# A nanobody against arylamine N-acetyltransferase

The nanobody covered a broad surface of arylamine N-acetyltransferase from a Flavobacteriales bacterium, where loops, strands and helices presented a mixture of aromatic, polar and charged side chains. All structures and binding effects described here were computed rather than measured.

Target sequence: MDIRHYLERIGSRGTDQPDLEGLVRLHRSHLMAVPFENLHIRARIPIELDVERLFDKVVRQRRGGFCYELNGLFAELLEHLGYRLARVQGQVYEQRRQRYGPPFDHMALLVDVGEERYLVDVGFGDLFMSPLPLRVDEPLDDGGRTFRIIHDGSGQLVLKRSNGRSDVPVYRFSTDDHPFADFAPMCRHHQTSPHSHFTQRTVVSMALPDGRVTLTQRRTIITRNGSREERSHDETGFREALWAHFGMTVPEAFH

Starting nanobody: QVQLVESGGGLVQAGGSLRLSCAASGFDFGFNRVWWYRQAPGKEREWVAAINSGGYGTWYADSVKGRFTISRDNAKNTVYLQMNSLKPEDTAVYYCNVEVFRGAIIEARYWGQGTQVTVSA

In silico complex, binder last:
């Protein structure tokens, strides 16, 4: 894997040591450069969890992806930079149904730095910007947003978003390391199932230094320093917004 | 079963004030952003104000900035819109909206039935 090209893609310098400062910078840079997007799923172009294909898509072609692609590729970057990590499965909390999804519904990383482990996630879409230390029952601040990691009574951990008094689950996860290939069945499920949100909805989303830009089939939403702009569009407007905000064009098979 | 119920609308003279409420049931929306929209007759629904889950971040459309204040009471599962210095152009049906996310994907959008605000000259 061409590490220098990956670092250029995300607009970050490397790190001499696998330290926390480097991890924090790489995490934030990745989130602000590489969008969360499902355009291949919407175009019915198969996504395979092959590192060289993911590198070509995300780095050379300057696309994004969803959790398996982004965290899978980011894990390779971190390992080449000397970080030790585990690929962990997660079960996303479905707030509407008040239940967790199936095993391997999500992929995240646990990265070792010194005597601590950090939860790393560049593939959930809109979550924490900086790695979260794996400190159970402690409030974890992330640029004005507060998270908490707790035991769930089954031996798993739950990532929660907090407002200081109440918590809502984001996903639960275990600390067990899994080969990248273990994520392939759920990755395929999310590409083909009519019940997956990824087959039903188009999303392209990326963090900005002071907010976020999100593109759906019919709307562009931009938040900056607390303000919100929302603009409706048709198919032509979608393609224009995709180029203007992400520097991307739709895949060939995209309807 | 998720429901959003707006209340507090009515008829008021220009320069007056109203306080709208949006109460949720079947769902604790204390961890969701809540939006107020309005729709005047013959016009498209437009965004008015928003509040984040913690209540620390608030946003306003330019047409209402300085006159409207959004707030929330998570213990009551309720969001408020204080509307001051009302103008005839504020006449509309006001709706609250909650967006439920899975990461970057909007899983669901819930709307209330709306409450009518009428501002007479």
């Amino acid at each position: 894997m061409d590490i220098r090209h990956y670092l250029e893609r995300i607009g970050s310098r490397g790190t001499d040591q696998p330290d926390l400062e480097g991890l924090v910078r790489l995490h934030r840079s990745h989130l602000m450069a590489v969008p969360f997007e499902n355009l291949h799923i919407r175009a019915r172009i198969p996504i395979e969890l092959d590192v060289e294909r993911l590198f070509d898509k995300v780095v050379r072609q300057r696309r994004g992806g969803f959790c398996y692609e982004l965290n899978g590729l980011f894990a390779e970057l971190l390992e080449h930079l000397g970080y030790r990590l585990a690929r962990v499965q997660g079960q996303v909390y479905e707030q509407r149904r008040q239940r967790y999804g199936p095993p391997f519904d999500h992929m995240a990383l646990l990265v070792d730095v010194g005597e601590e482990r950090y939860l790393v996630d560049v593939g959930f879409g809109d979550l924490f910007m900086s790695p979260l230390p794996l400190r159970v029952d402690e409030p974890l601040d992330d640029g004005g947003r507060t998270f908490r990691i707790i035991h769930d009574g089954s031996g798993q951990l739950v990532l929660k978003r907090s407002n200081g008094r109440s918590d809502v689950p984001v996903y639960r996860f275990s600390t067990d390391d899994h080969p990248f290939a273990d994520f392939a069945p759920m990755c395929r499920h999310h590409q083909t199932s009519p019940h997956s949100h990824f087959t039903q909805r188009t999303v392209v989303s990326m963090a900005l230094p002071d907010g976020r830009v999100t593109l759906t089939q019919r709307r562009t939403i931009i938040t900056r320093n607390g303000s919100r702009e929302e603009r409706s569009h048709d198919e032509t407007g979608f393609r224009e917004a995709l180029w203007a905000h992400f520097g991307m064009t739709v895949p060939e098979a995209f309807h | 079963q998720v429901q959003l119920v707006e209340s507090g609308g009515g008829l008021v003279q220009a320069g007056g004030s109203l306080r709208l409420s949006c109460a949720a049931s079947g769902f604790d929306f204390g961890f969701n952003r809540v939006w107020w929209y309005r729709q005047a007759p013959g016009k498209e629904r437009e965004w008015v104000a928003a509040i984040n889950s913690g209540g620390y971040g608030t946003w306003y459309a330019d047409s209402v900035k300085g006159r409207f204040t959004i707030s929330r009471d998570n213990a009551k599962n309720t969001v408020y819109l204080q509307m001051n210095s009302l103008k005839p152009e504020d006449t509309a049906v006001y709706y609250c909206n909650v967006e439920v996310f899975r990461g970057a994907i909007i899983e669901a959008r819930y709307w209330g039935q709306g409450t009518q605000v009428t501002v007479s000259a």

Numbering is sequential along each chain, not by an antibody scheme. Initially, the binder's CDR3 loop lay against target Phe36, His197 and Phe198, CDR1 reached target Gln95 and Val168, and binder Trp35 and Trp47 met target Arg228. Each round modified the best design so far, called the template.

## Round 1

The predicted effect of p.Asn32Tyr, p.Gly55Leu, p.Arg102Tyr and p.Gly103Arg on binding was favorable. Binder Arg103 took over Arg102's salt bridge to target Asp105, hydrogen-bonded to target His106 and nestled among target Phe36, Phe124 and Phe198, a setting suited to arginine's flat, charged tip. Binder Tyr102 lay against target Val92, Glu94, His197 and Phe198. Binder Tyr32 preserved a hydrogen bond to target Gln95, while Leu55 only grazed the target. No substitution could be credited alone, and all four entered the template.

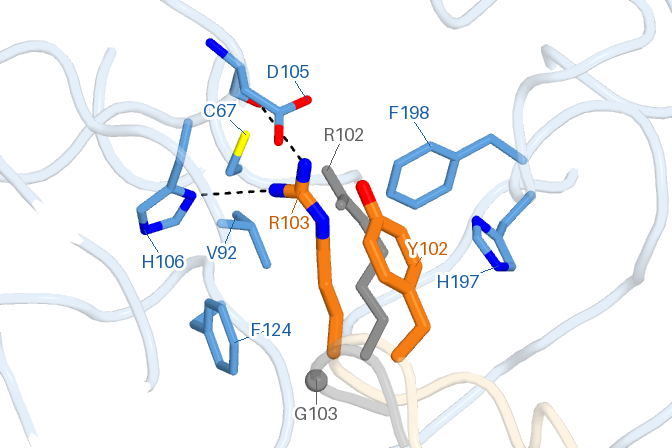
Substitutions p.Arg102Tyr and p.Gly103Arg, with old side chains gray, new ones orange, and target residues including Asp105, His106 and Phe198 blue. Only one of the repeated predictions is pictured each time, with dashes for its possible hydrogen bonds; some don't hold up in repeat predictions, and the text doesn't count them.

## Round 2

Binding by the variant carrying p.Ala104Ser and p.Arg109Asn was predicted to trail that of the template. Binder Ser104 gained a hydrogen bond to the backbone of target Asp126, but Asn109 gave up Arg109's salt bridge to target Glu230. That loss may have outweighed the relief from repulsion by target Arg219 and Arg228. The template stood.

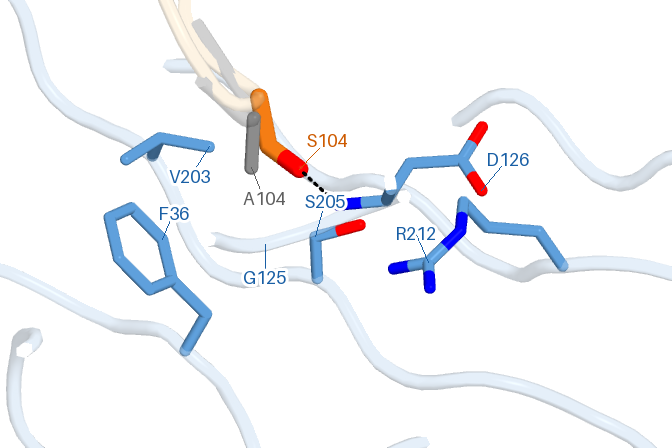
Substitution p.Ala104Ser beside target Phe36, Gly125 and Asp126.

## Round 3

The computed annotation for p.Glu107Arg was strongly affinity-reducing. Binder Glu107 had rested against target Arg96 and hydrogen-bonded to target His197 and Arg201. The variant could not be placed reliably and was dropped, so repulsion between the new arginine and the target's arginines remained only a plausible explanation.

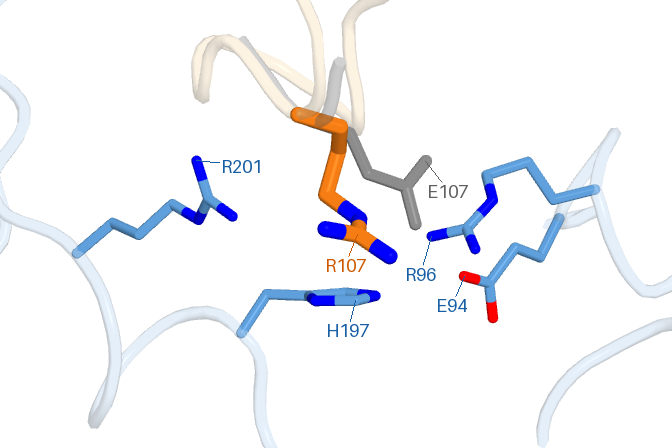
Substitution p.Glu107Arg near target Glu94, Arg96, His197 and Arg201.

## Round 4

The predicted verdict on p.Phe31Ser was essentially unchanged binding. Binder Phe31 had covered target Ser162, Asn163 and Ser166 through Val168, whereas serine merely brushed the surface. Binder Tyr32 also lost its hydrogen bond to target Gln95. The contacts did not explain this tolerance, and the template kept Phe31.

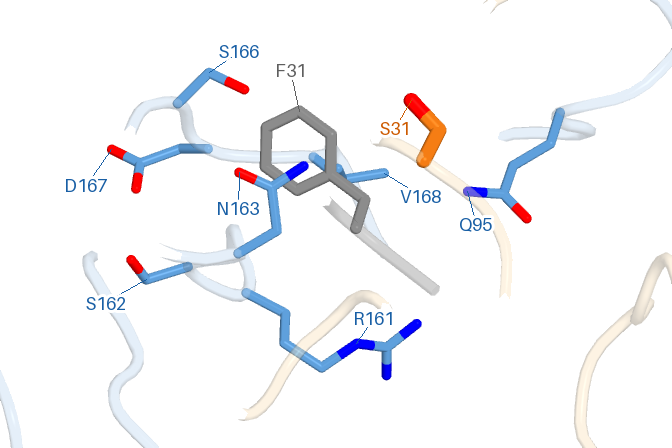
Substitution p.Phe31Ser beside target Gln95, Ser162 and Val168.

## Round 5

Here p.Glu99Leu and p.Ala104Ser were examined. Modelled binding to the target was greatly diminished by them. Binder Glu99 had formed a salt bridge with target Arg228, and binder Ala104 had fitted against target Phe36 and Gly125. With no dependable pose for the variant, the cause stayed unresolved. Neither substitution was kept.

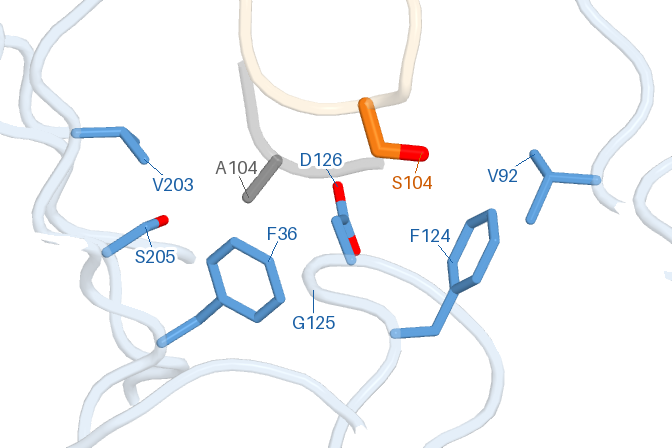
Substitution p.Ala104Ser, overlaid on the template's pose, near target Phe36, Gly125 and Asp126.

## Round 6

On this prediction, p.Phe31Trp with p.Tyr102Glu would make binding much weaker. The variant's placement was uncertain, and it was discarded. Glutamate at binder position 102 removed a ring from beside target His197 and Phe198 and may have repelled target Glu94. The bulkier tryptophan might also have fitted poorly near target Val168.

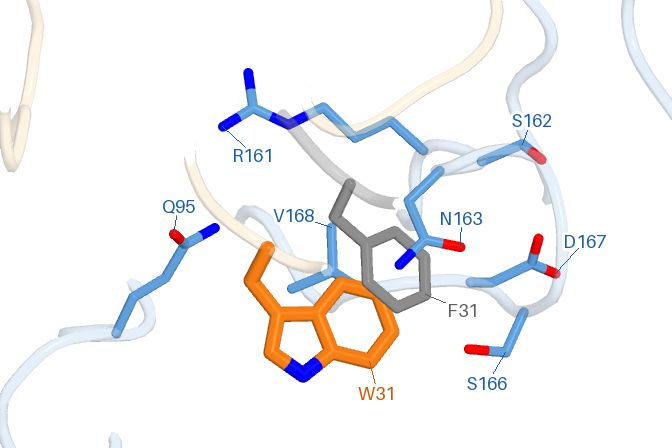
Substitution p.Phe31Trp near target Ser162, Asn163 and Val168.

## Round 7

The computed effect of p.Trp35Tyr and p.Glu99Leu on binding was favorable. Binder Tyr35 still leaned on target Arg228, while Leu99 exchanged a salt bridge for packing against that arginine. Binder Tyr37 and Asn97 also gained contacts with it. Since Leu99 had fared badly in round 5, its value probably depended on the accompanying residues, perhaps on the smaller ring at position 35. Both substitutions joined the template.

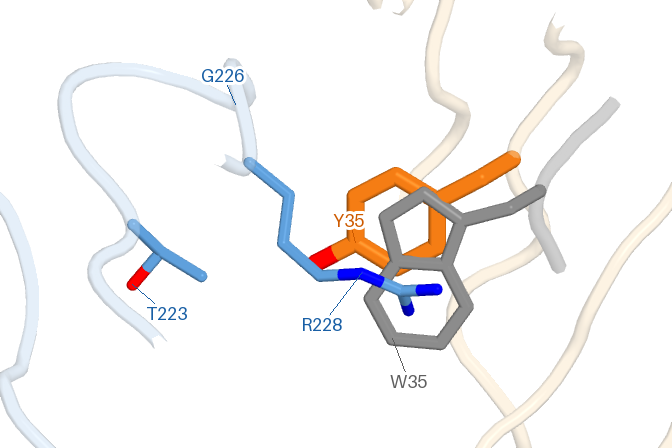
Substitution p.Trp35Tyr beside target Thr223, Gly226 and Arg228.

## Round 8

Binding by the p.Ile106Leu variant was predicted to surpass that of the template. Isoleucine had only skimmed target Thr214, Thr216 and Ile221, whereas leucine settled against Thr216. Binder Leu99 also reached target Ile221, and the backbone of binder Phe31 hydrogen-bonded to target Arg161. Moving the side chain's branch point outward probably improved the fit. Leu106 was carried forward.

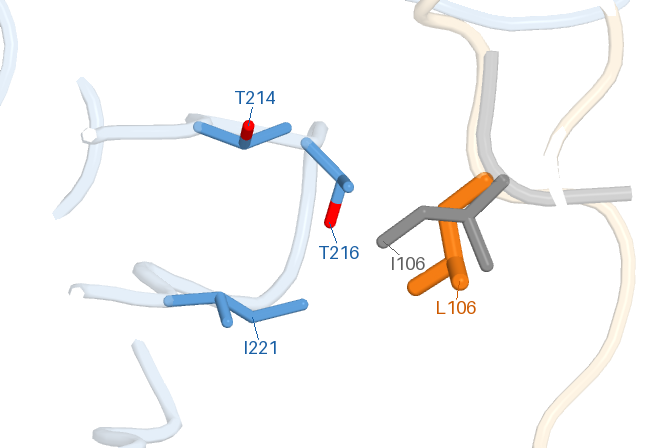
Substitution p.Ile106Leu beside target Thr214, Thr216 and Ile221.

## Round 9

Together, p.Leu55Gly, p.Leu99Glu, p.Arg103Gly and p.Arg109Ser were predicted to be strongly affinity-reducing. Binder Gly103 lost the bonds to target Asp105 and His106 and most of the aromatic contact, while Gly55 and Ser109 made no lasting contact. Binder Glu99 formed salt bridges with target Arg219 and Arg228 but approached the target's like-charged Glu230. Losing Arg103 was a likely, though unisolated, contributor. The template was retained.

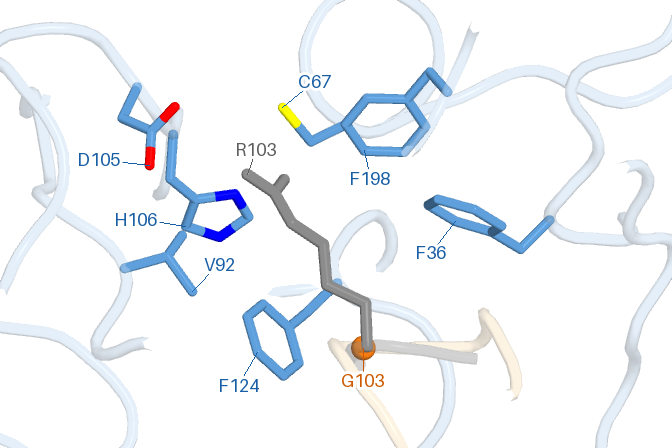
Substitution p.Arg103Gly among target Phe36, Asp105, His106 and Phe124.

## Round 10

The modelled verdict on p.Tyr56Gly and p.Ala104Ser was roughly unchanged binding. Binder position 56 lost contact with target Gly144, while Ser104 again traded contact with target Gly125 for a hydrogen bond to the target's Asp126 backbone. The effects may have been small or may have cancelled. Neither substitution was adopted.

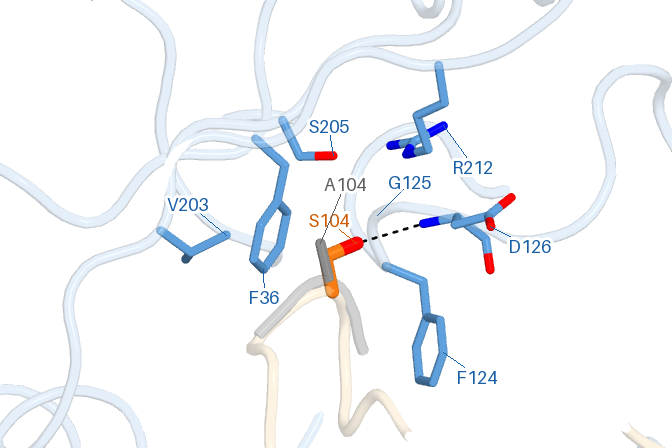
Substitution p.Ala104Ser near target Phe36, Gly125 and Asp126.

## Round 11

Here p.Gly54Val, p.Leu55Arg, p.Leu99Ile and p.Phe101Val were examined. Predicted binding was sharply diminished. Binder Val54 met target Arg145, Arg55 remained peripheral, and Val101 lost a faint contact with target Thr214. Binder Ile99 still touched target Arg228 but no longer Ile221, and binder Tyr37, Asn97 and Leu106 lost contacts too. This suggested a disturbed fit along the target's strands, and the variant was set aside.

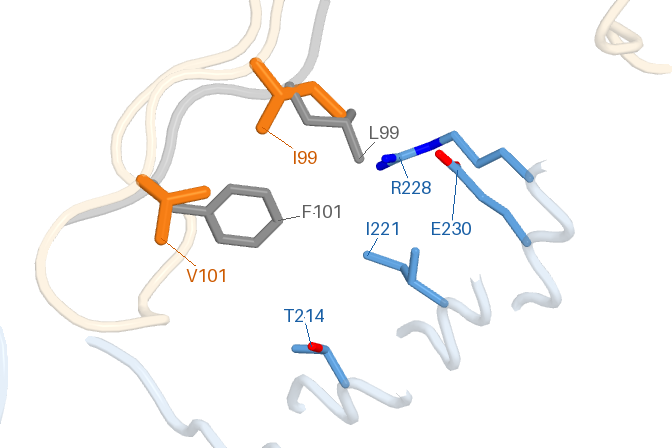
Substitutions p.Leu99Ile and p.Phe101Val near target Thr214, Ile221 and Arg228.

## Round 12

On this prediction, p.Phe31Leu, p.Tyr56Thr, p.Leu99Gln and p.Ala104Leu would make binding weaker. The pose shifted, with binder Leu31 and Thr56 making only glancing contacts where the rings had rested. Binder Gln99 left target Ile221 and Arg228 to hydrogen-bond with Arg219, and binder Leu104 added contact with target Asp126. The gains apparently did not repay the lost packing, and the template stood.

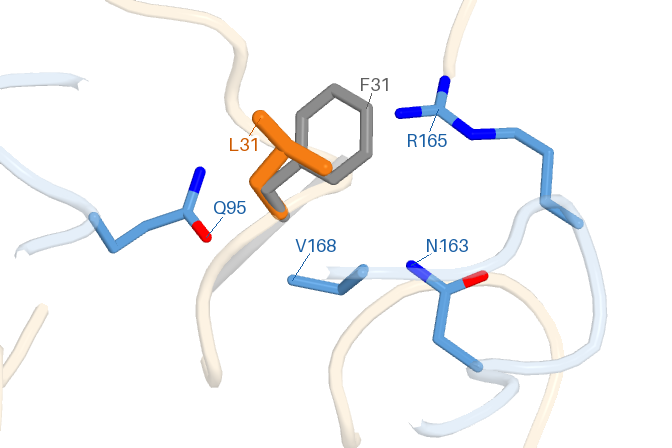
Substitution p.Phe31Leu, with the template overlaid on the new pose, near target Gln95, Asn163 and Val168.

## Round 13

The expected effect of p.Phe31Lys, p.Tyr56Ile, p.Tyr102Asn and p.Ala104Leu on binding was severely detrimental. These removed binder rings that had touched target Val168, Gly144 and His197, respectively, and enlarged the side chain beside target Phe36. No trustworthy pose emerged to separate the causes, and none was kept.

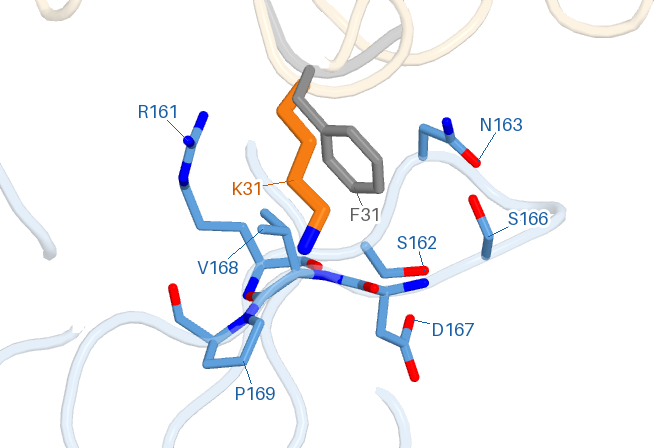
Substitution p.Phe31Lys, overlaid on the template's pose, near target Arg161, Asp167 and Val168.

## Round 14

Binding by the variant with p.Tyr35Glu and p.Tyr102Gln was computed to trail that of the template. Binder Glu35 gained a salt bridge to target Arg228, but binder Tyr37 and Asn97 lost hydrogen bonds to it. Binder Gln102 bonded to the backbone of target Tyr93 instead of lying against target Val92, Glu94 and His197. The new polar contacts seemed a poor exchange, and both tyrosines stayed.

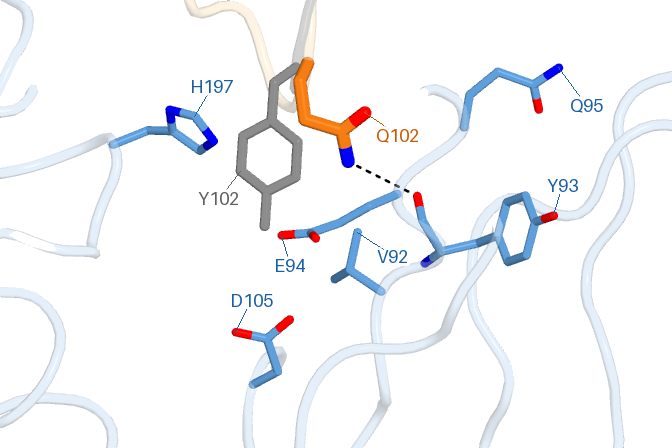
Substitution p.Tyr102Gln beside target Val92, Tyr93, Glu94 and His197.

## Round 15

The predicted annotation for p.Arg103Lys was affinity-reducing. Lysine kept contact with target Phe36, Phe124 and His106 but lost target Phe198 and the bonds to target Asp105. This lone substitution suggested that positive charge was insufficient: arginine's longer reach and planar guanidinium group probably let it engage all these partners at once. The template kept Arg103.

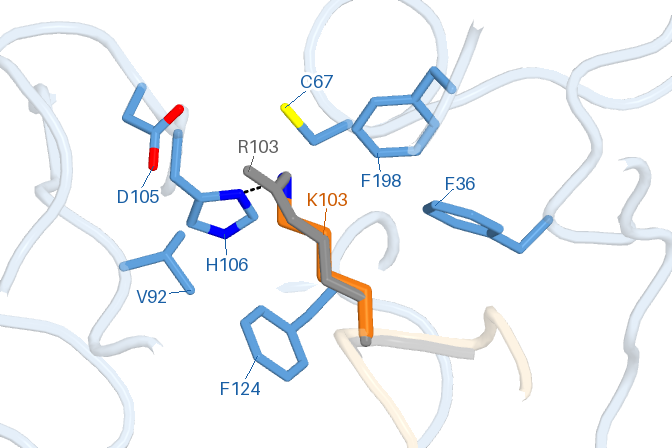
Substitution p.Arg103Lys among target Asp105, His106, Phe124 and Phe198.

## Round 16

The computed verdict on p.Asn52Asp, p.Leu99Glu, p.Arg103Gly and p.Ala104Pro was greatly reduced binding. Binder position 52 still had no stable partner, and Pro104 preserved alanine's contacts. As in round 9, binder Gly103 vacated the site at target Asp105, and binder Glu99 paired with target Arg228 while nearing target Glu230. These shared substitutions were the likeliest causes. The template was unchanged.

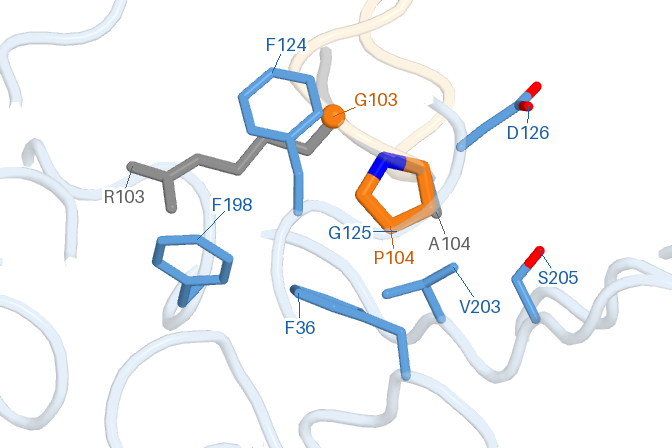
Substitutions p.Ala104Pro and p.Arg103Gly near target Phe36, Phe124 and Gly125.

## Round 17

Here p.Arg33Glu, p.Asn52Phe, p.Ser53Asp and p.Leu99Arg were examined. Modelled binding was greatly diminished. Salt bridges appeared from binder Glu33 to target Arg228, binder Asp53 to target Arg145 and Arg161, and binder Arg99 to target Glu230. Binder Phe52 also touched target Arg228. However, Arg99 placed a like charge beside that arginine, and binder Tyr37 lost contacts with it. Disrupting this patch plausibly outweighed the new pairings, and the variant was dropped.

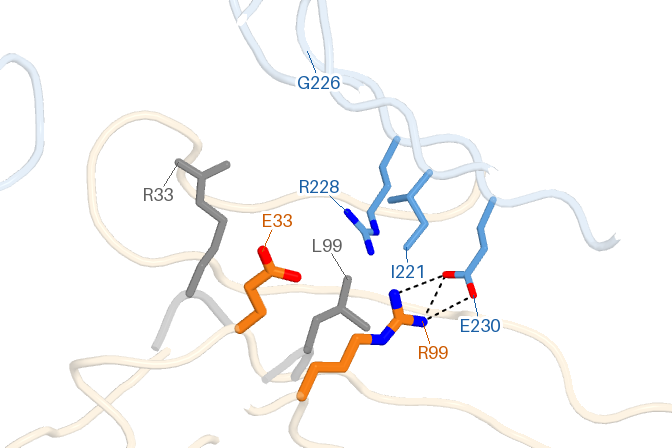
Substitutions p.Leu99Arg and p.Arg33Glu near target Ile221, Arg228 and Glu230.

## The final design and the target's preferences

The best design was the template from round 8, predicted to bind far better than the starting nanobody, with a confidently modelled interface. It carried p.Asn32Tyr, p.Trp35Tyr, p.Gly55Leu, p.Glu99Leu, p.Arg102Tyr, p.Gly103Arg and p.Ile106Leu.

Final nanobody: QVQLVESGGGLVQAGGSLRLSCAASGFDFGFYRVYWYRQAPGKEREWVAAINSGLYGTWYADSVKGRFTISRDNAKNTVYLQMNSLKPEDTAVYYCNVLVFYRAILEARYWGQGTQVTVSA

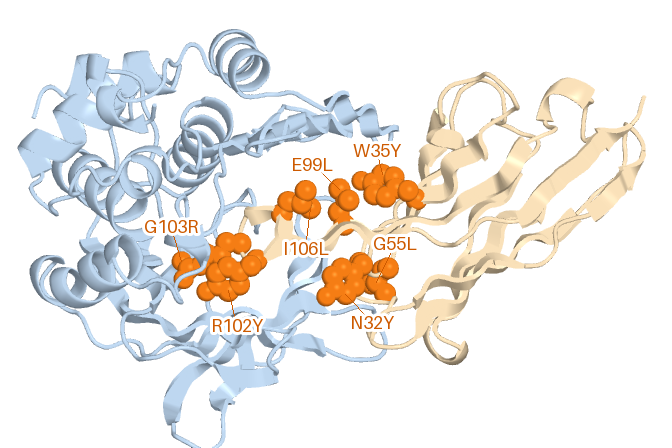
The final complex, with the target pale blue, the binder pale orange and side chains that differ from the start as orange spheres.

The predictions favored an interface built on CDR3. Single substitutions supported binder Arg103 at target Asp105, His106 and the surrounding phenylalanines, binder Leu106 against target Thr216, and binder Glu107 beside target Arg96 and His197.

Combined substitutions gave less direct support to an aromatic residue at binder position 102 and to binder Arg109 opposite target Glu230. Around target Arg228, they favored binder Tyr35 and Leu99 together, with hydrogen bonds from binder Tyr37 and Asn97. Binder position 31 tolerated serine despite phenylalanine's extensive contacts.

The predictions argued against shortening binder Arg103, even to lysine, reversing the charge at position 107, or giving up close packing around target Arg228 for additional salt bridges.